Side-chain replacements in a nanobody against a PadR-family regulator

The target was the transcription regulator PadR N-terminal domain-containing protein from Amycolatopsis.

Target sequence: MEISQLLKGVLDLAVLAVLRGEDGYGYDVLRRLRIAGLQEVGDASVYGTLRRLYKAGLLTSYVVPSEEGPHRKYYSLNEPGRQRLEESGQTWRTFATTMNSLLGEAA

Starting nanobody, numbered sequentially along the chain: EVQLVESGGGLVQPGRSLTLSCAASGFTISDYVMGWYRQAPGKQRELVAAIWDDGTYYADSVKGRFTISRDNAKNSIYLQMNSLRPEDTALYYCAAVGESYSGDYWGQGTQVTVSS

This is the structural model for those sequences.
């Protein structure tokens, strides 16, 4: 199973988790995911995920004006988004514990 | 080829109205935060208004007087400027800012001059 297939199942959760810590614009979220260890995540996938979560009512957005540079659209986790993160996070933790048990400890 | 082409600038008297247009080609505007900037001589460029999927932004200096709009079928944005004042005199730029780090696009600008 390739890492890209695993990412498809968890990218929504990863993006919500990044935004829990701090609001971010698209490139910023991508950068934080990669620093966290998801180096193979594609930029189009992250931007598409942000738009999908936004259209699903799990994020809000706002524009930050700049005196020197271009404006940026920031995403913020709203209450439905925080609830989705909590629920999906609990599901993931249970799943990960089960899978780690089935796979055993590294020798 | 990506292009942003502004039009509709001109010389108008205080209190009058003007509509600016920006036609985009080479990309789809619905994927971007589209904005109008202005720069007066000797001043820094400022964001005047922006529009995205279901949100808008207006600078305090134009709020209630200017209206940004978007026509996805024509791949264009507009700025309706009402109750124009001499301090609105500036070169007005259309800009597109995407999610990508390298995805910013700028037009060449259209001059608006508000003078008796």
């Amino acid at each position: 199973m390739e890492i890209s297939q695993l990412l498809k199942g968890v990218l929504d959760l990863a993006v919500l988790a990044v935004l829990r810590g701090e609001d971010g614009y698209g490139y910023d979220v991508l950068r934080r995911l990669r620093i966290a260890g998801l180096q193979e995540v594609g930029d189009a996938s992250v931007y598409g995920t942000l738009r999908r979560l936004y259209k699903a009512g799990l994020l809000t957005s706002y524009v930050v004006p700049s005196e020197e540079g271009p404006h940026r659209k920031y995403y913020s986790l709203n209450e439905p988004g925080r609830q989705r993160l909590e629920e999906s996070g609990q599901t993931w933790r249970t799943f990960a514990t089960t899978m780690n048990s089935l796979l055993g400890e590294a020798a | 080829e990506v292009q942003l082409v502004e039009s509709g600038g001109g010389l108008v008297q205080p209190g009058r109205s003007l509509t600016l247009s920006c036609a985009a080609s080479g990309f789809t505007i619905s994927d971007y935060v589209m904005g109008w900037y202005r720069q007066a001589p000797g001043k820094q460029r400022e964001l005047v208004a922006a529009i995205w999927d279901d949100g808008t932004y207006y600078a305090d200096s134009v709020k209630g007087r200017f209206t940004i709009s978007r026509d996805n079928a024509k791949n264009s944005i507009y700025l309706q400027m009402n109750s124009l004042r001499p301090e609105d005199t500036a070169l007005y730029y259309c800009a597109a800012v995407g999610e990508s780090y390298s995805g910013d696009y700028w037009g060449q600008g259209t001059q608006v001059t508000v003078s008796s």

All structures and effects on binding came from computed models of the complex, and none was measured.

Each mutant was built on and compared with the reference, the best design up to that point. When the first replacement, Gly35→Tyr in CDR1, was made, predicted recognition of the target deteriorated. Gly35 had only grazed target His71, and the mutant could not be placed reliably on the target. There was probably too little room for an aromatic ring.

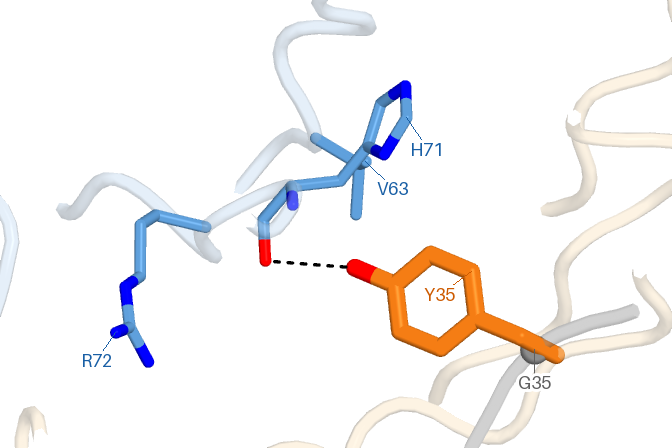
Gly35→Tyr near target Val63, His71 and Arg72, with the old residue in gray, the new in orange and the target's in blue. In every panel, a dashed line is a polar contact in that particular model; the text follows the consensus of the predictions, so the two can differ.

Taken alone, the CDR2 mutant Asp54→Gln was predicted to bind about as tightly as the reference. Aspartate had hydrogen-bonded to target Tyr54 and rested against it. Glutamine kept the packing but bonded to target Ser61 instead, an apparently even exchange that was not carried forward.

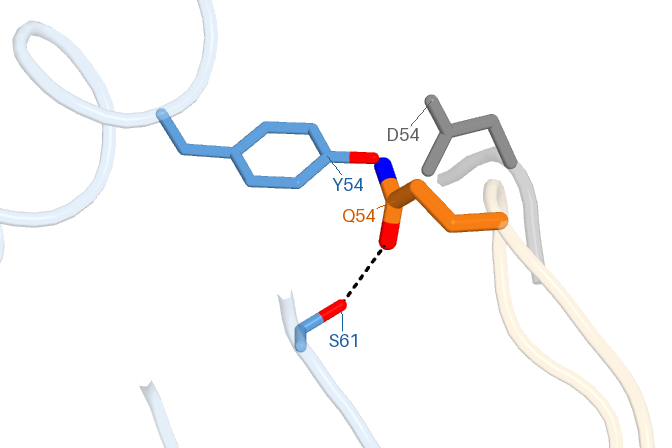
Asp54→Gln with target Tyr54 and Ser61.

Bearing Tyr57→His in CDR2, the binder was expected to bind less strongly. The tyrosine had lain against target Pro65, a common pairing of aromatic and proline rings. Histidine gave no dependable model of the complex, perhaps because its smaller, more polar ring covered this nonpolar spot poorly.

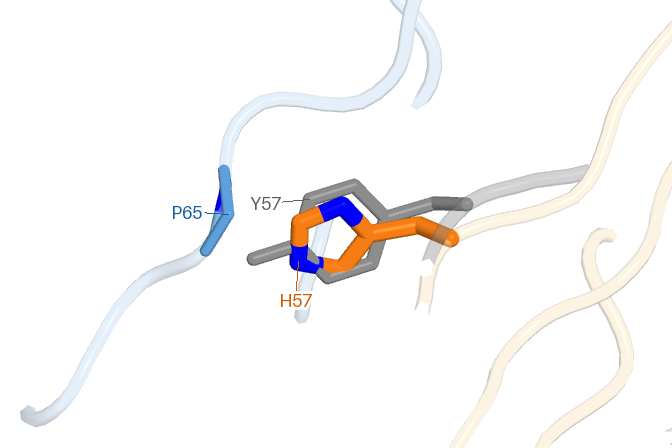
Tyr57→His beside target Pro65.

With Gly55→Lys introduced in CDR2, the computed affinity rose. Glycine had made no consistent contact, whereas lysine lay against target Ser61. Binder Asp53 also came to rest on target Tyr54, although binder Glu99 lost a hydrogen bond to the backbone of target Gly26. The broader CDR2 contact probably outweighed that loss, and this mutant became the reference.

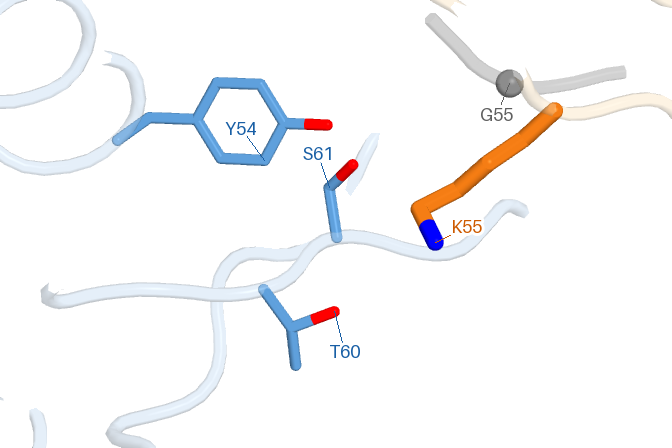
Gly55→Lys with target Tyr54, Thr60 and Ser61.

When Ala50→Leu and Lys55→Met were introduced together in CDR2, the predicted complex was far weaker, and its geometry was uncertain. Ala50 had made no steady contact with the target, while Lys55 had leaned on target Ser61. Leucine may have crowded its neighbours, or the lysine may have been missed, but the two effects could not be separated.

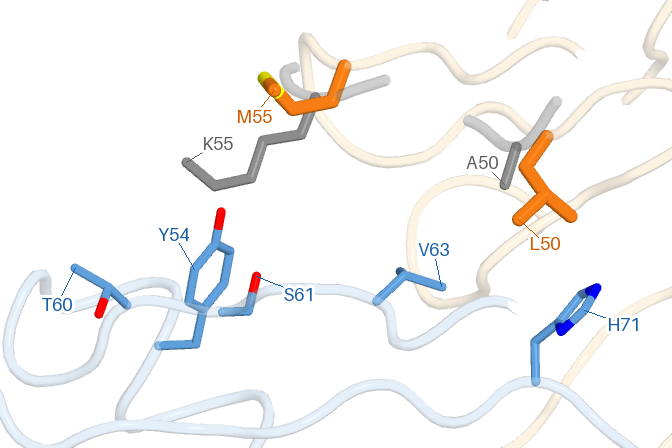
Lys55→Met and Ala50→Leu with target Tyr54, Ser61, Val63 and His71.

Swapped into the reference, Tyr57→Asn severely impaired predicted binding. No reliable arrangement emerged once the CDR2 ring against target Pro65 was gone. Together with the histidine result, this suggested that a smaller, polar side chain did not suit the position.

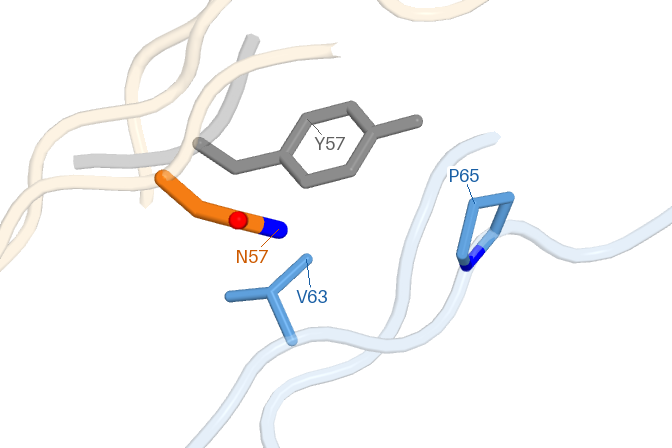
Tyr57→Asn near target Val63 and Pro65.

When Asp54→Val in CDR2 was combined with Val97→Asn, Gly98→Asp and Ser100→Leu in CDR3, modelled recognition deteriorated sharply. Val97 had nestled against target Pro70, His71 and Arg72, and Ser100 had touched target Tyr47 while its backbone bonded to Arg72. Asp54 and Gly98 had made only glancing contacts. The mutant found no convincing fit, possibly because CDR3 packing was disturbed, but no single replacement could be blamed.

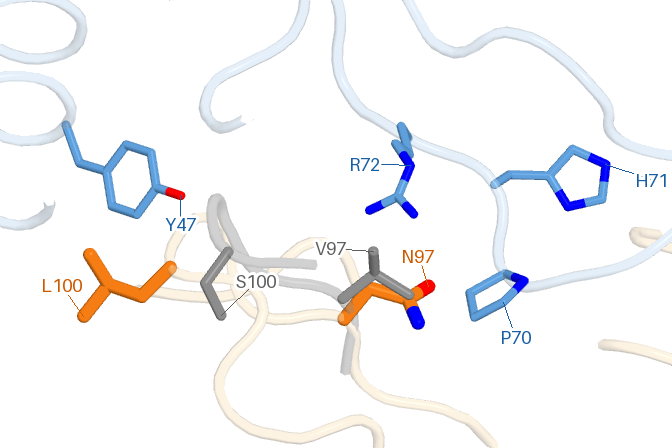
Ser100→Leu and Val97→Asn with target Tyr47, Pro70, His71 and Arg72.

On its own, Val33→Glu in CDR1 gave a mutant predicted to bind far less tightly. Valine had sat against target His71 and Lys73, and the mutant could not be positioned with confidence. Although a nearby lysine might seem to invite an acid, the site probably required compact nonpolar packing and penalized the burial of a charge.

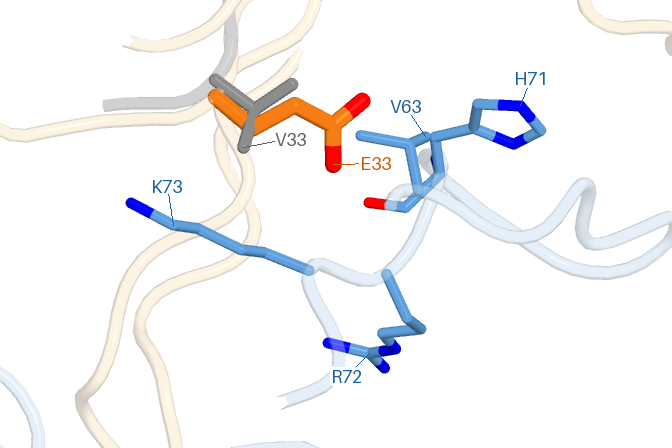
Val33→Glu among target Val63, His71, Arg72 and Lys73.

Carrying Tyr57→Met in CDR2 and Gly103→Gln in CDR3, the binder was predicted to bind more strongly. Methionine met target Val63 where tyrosine had met Pro65, and glutamine brushed target Tyr47 from a position that had lacked any steady contact. Binder Lys55 gained a hydrogen bond to the backbone of target Ser61, while binder Tyr37 lost one to target His71 and binder Glu99 lost a salt bridge to target Lys73. A flexible nonpolar chain plausibly suited position 57 where polar ones had not, though neither replacement was tested alone. Both entered the reference.

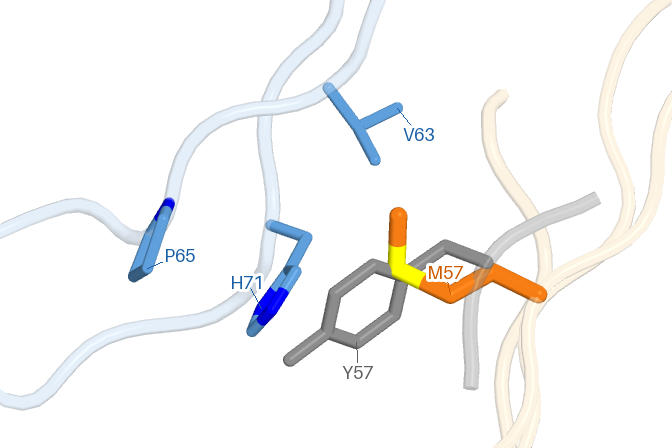
Tyr57→Met with target Val63, Pro65 and His71.

With Ser30→Asp introduced in CDR1, the computed affinity held roughly steady. Serine had made no lasting contact, and aspartate only just reached target Arg51, probably too loosely for the opposite charges to matter. Serine was kept.

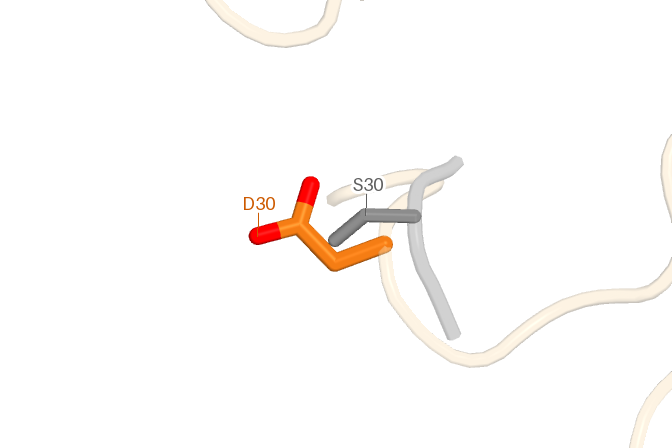
Ser30→Asp, with no target residue close enough to be drawn.

When Glu99→Arg was introduced in CDR3, the modelled complex was much weaker. Glutamate had fitted against target Gly26, Tyr47 and Tyr75, with a salt bridge to target Arg51, a hydrogen bond to Tyr75 and a main-chain bond to target Tyr27. Arginine yielded no trustworthy structure, and its longer, positive side chain was presumably unwelcome beside target Arg51 and Lys73.

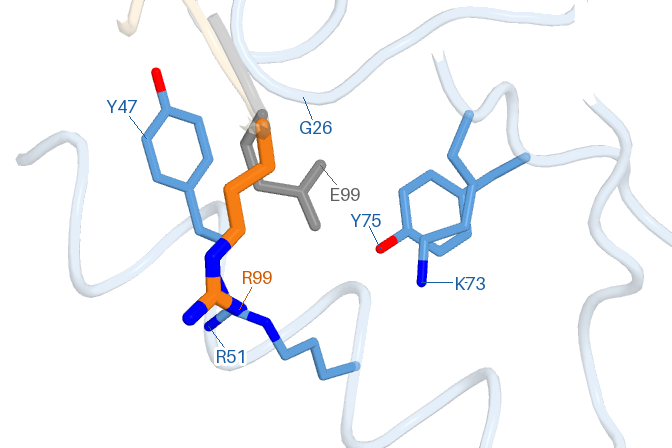
Glu99→Arg laid onto the reference pose, with target Gly26, Tyr47, Arg51, Lys73 and Tyr75.

Swapped into the reference together, Asp31→Glu in CDR1, Asp53→Tyr in CDR2, and Gly98→Trp and Tyr101→Pro in CDR3 greatly boosted predicted binding. Where Asp31 had scarcely reached target Arg51, the longer glutamate formed a salt bridge with it, and its backbone bonded to target Lys73. Tyr53 gave up the aspartate's salt bridge to Lys73 but spread across target Arg51, Tyr54, Ser61 and Tyr75, hydrogen-bonding to the last.

In CDR3, Trp98 kept the backbone bond to target Arg72 and added packing against target Tyr47, while Pro101 settled against Arg72, which the tyrosine had only skimmed. Fuller coverage of the surface was the likely benefit, although this mutant alone could not apportion it. All four replacements were carried forward.

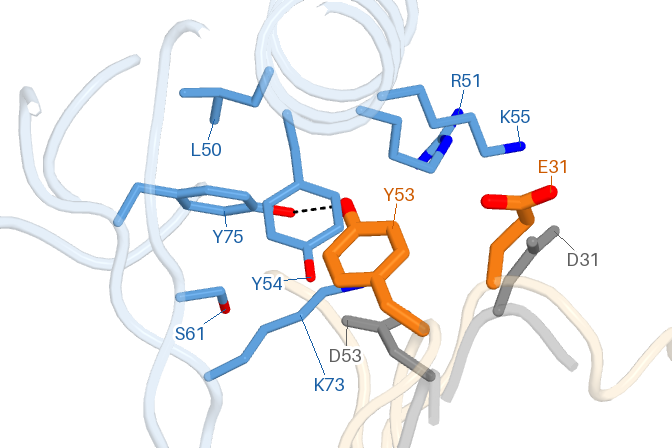
Asp53→Tyr and Asp31→Glu with target Arg51, Tyr54, Ser61, Lys73 and Tyr75.

Once Asp54→Gln in CDR2 was made along with Glu99→Phe, Ser100→Phe and Asp104→Ser in CDR3, predicted recognition deteriorated badly. The three acids had bonded to target Tyr54, Lys73 and Arg72 respectively, and Ser100 had rested on target Tyr27. No well-defined complex was obtained. Removing so much negative charge opposite a basic surface may have contributed, as may the added bulk.

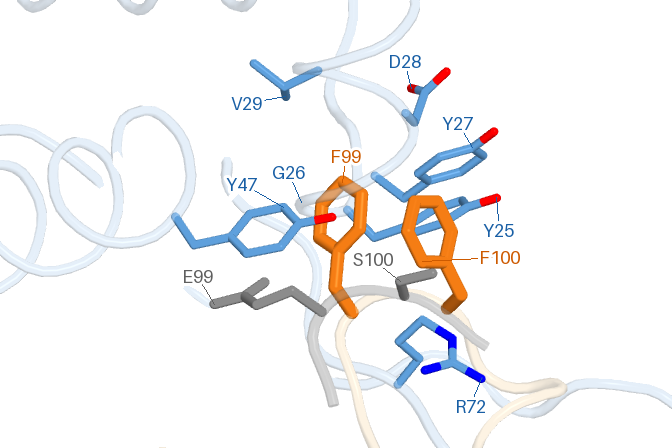
Glu99→Phe and Ser100→Phe laid onto the reference pose, with target Gly26, Tyr27, Tyr47 and Arg72.

Taken alone, the CDR3 mutant Glu99→Tyr was expected to bind about as tightly as the reference. Tyrosine preserved the packing against target Gly26, Tyr47, Lys73 and Tyr75 and the main-chain bond to target Tyr27. It lost the salt bridge to Lys73 and the hydrogen bonds to Gly26 and Tyr75, so a charge was evidently not indispensable here. Glutamate stayed in the reference.

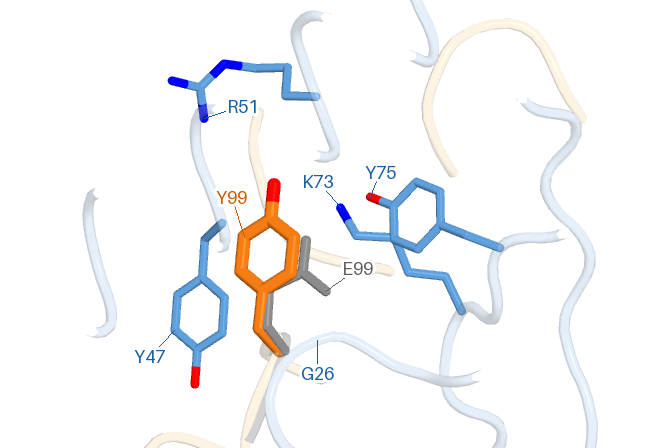
Glu99→Tyr with target Gly26, Tyr47, Arg51, Lys73 and Tyr75.

Bearing Glu99→Leu instead, the binder was predicted to bind far less strongly. Leucine kept and lost the same contacts as tyrosine, so the contacts did not explain the difference. Conceivably a broad ring with a polar tip compensated for the missing bonds in a way that a short aliphatic chain could not.

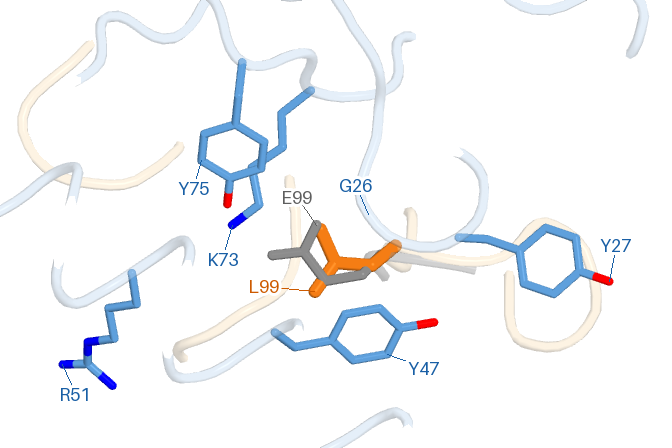
Glu99→Leu with target Gly26, Tyr27, Tyr47, Lys73 and Tyr75.

With Glu99→Asp and Pro101→Ser introduced in CDR3, the computed affinity fell steeply. Aspartate retained the salt bridge to target Lys73 but no longer reached target Tyr75 or bonded to the backbone of target Gly26. Serine hardly met target Arg72, against which proline had packed. Conserving the charge was therefore not enough in this pair, though either replacement could have caused the loss.

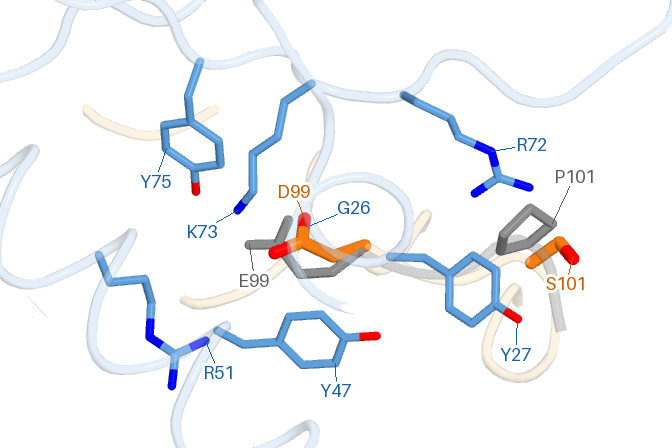
Glu99→Asp and Pro101→Ser with target Gly26, Tyr47, Arg72, Lys73 and Tyr75.

When Tyr53→Asp restored the original CDR2 residue, the predicted complex was weaker. Aspartate regained its salt bridge to target Lys73 and still touched target Tyr54, but relinquished target Arg51, Ser61 and Tyr75. Binder Glu31 and Trp52 also lost contacts. This reversal isolated a contribution from Tyr53, whose broad ring and hydroxyl appeared to be worth more than the ion pair.

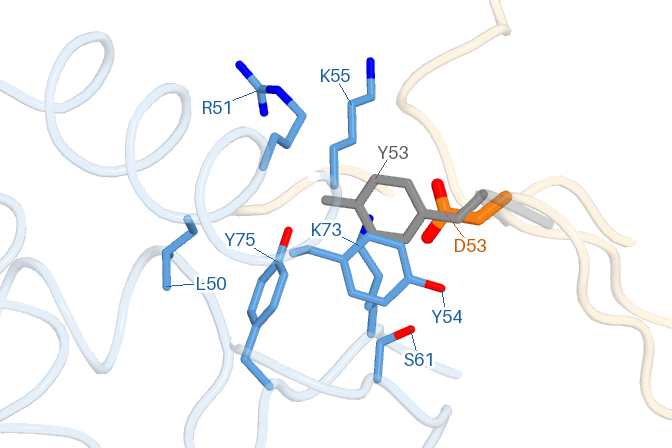
Tyr53→Asp with target Arg51, Tyr54, Ser61, Lys73 and Tyr75.

Placed in the reference together, Asp54→Ala in CDR2, Glu31→Asp in CDR1, and Val97→Ser and Trp98→Phe in CDR3 greatly impaired modelled binding. Alanine lost the hydrogen bond to target Tyr54, and serine left target Pro70 and Arg72 to bond with His71. Phenylalanine lay against target Arg51, without the tryptophan's contacts with target Tyr47 and Arg72. Asp31 formed salt bridges with the target's Arg51 and Lys55, but the new polar contacts apparently did not repay the combined losses.

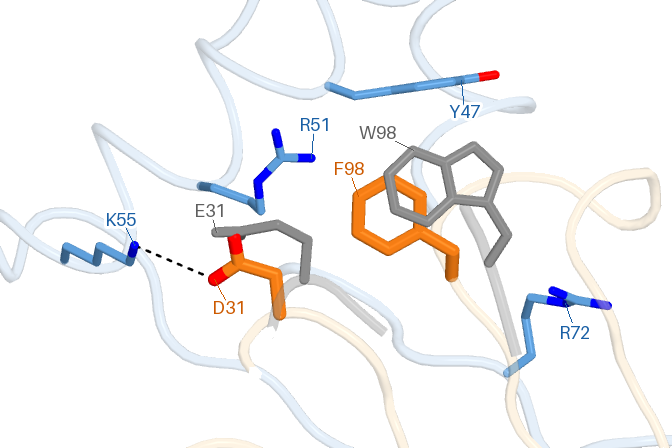
Glu31→Asp and Trp98→Phe with target Tyr47, Arg51, Lys55 and Arg72.

When Tyr53→Trp in CDR2 was made with Val97→Gln, Glu99→Ile and Ser100→Tyr in CDR3, predicted recognition deteriorated severely. Tyr53 and Glu99 had both hydrogen-bonded to target Tyr75, Val97 had adjoined target Pro70 and Arg72, and Ser100 had touched target Tyr27. The mutant had no credible placement, so the cause remained open, though aliphatic isoleucine at 99 recalled the leucine result.

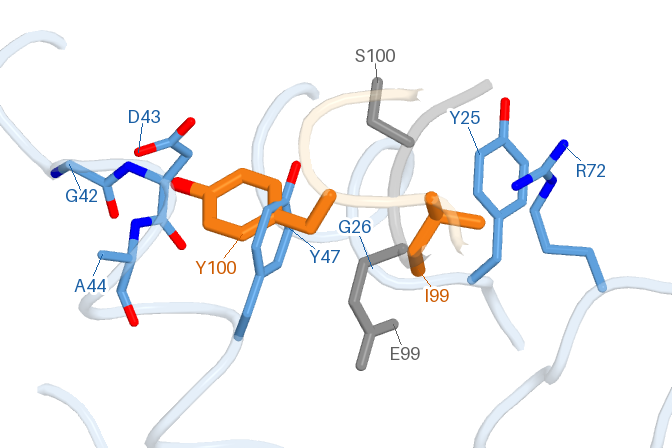
Glu99→Ile and Ser100→Tyr laid onto the reference pose, with target Tyr25, Gly26, Tyr47 and Arg72.

The best design of the series thus carried Asp31→Glu, Asp53→Tyr, Gly55→Lys, Tyr57→Met, Gly98→Trp, Tyr101→Pro and Gly103→Gln. It was predicted to bind far better than the starting nanobody, and its interface was modelled with confidence.

Final sequence: EVQLVESGGGLVQPGRSLTLSCAASGFTISEYVMGWYRQAPGKQRELVAAIWYDKTMYADSVKGRFTISRDNAKNSIYLQMNSLRPEDTALYYCAAVWESPSQDYWGQGTQVTVSS

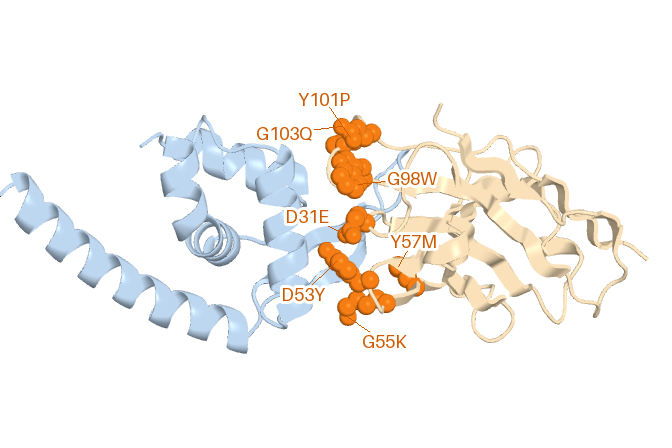
The final complex, with the target in pale blue, the binder in pale orange and the side chains that differ from the start as orange spheres.

Overall, the predictions favored a binder that met the target's basic residues with acids and its tyrosines with broad rings. Binder Glu31, Glu99 and Asp104 paired with target Arg51, Lys73 and Arg72 respectively. Binder Tyr53 covered target Tyr54 and Tyr75, Trp98 lay on target Tyr47, and lysine at binder position 55 extended the contact to target Ser61. Nonpolar side chains completed the fit, with binder Val33 and Met57 on target Val63, and Val97 and Pro101 along the target loop and strand from Pro70 to Arg72. Single replacements supported Val33, Tyr53, Lys55 and Glu99 most directly, whereas Glu31, Met57, Trp98 and Pro101 were favored only as members of groups. Binder Trp52 and the framework residues Tyr37, Leu47 and Trp106 also made contact but were never varied.

The predictions disfavored a bulky ring at binder position 35, an acid at 33, smaller polar residues at 57, and aspartate in place of the ring at 53. At position 99 they tolerated tyrosine but strongly disfavored arginine and leucine, while the single polar replacements at 30 and 54 made little difference. Complementary charge seemed most useful when the side chain also had the length and shape to pack against the target.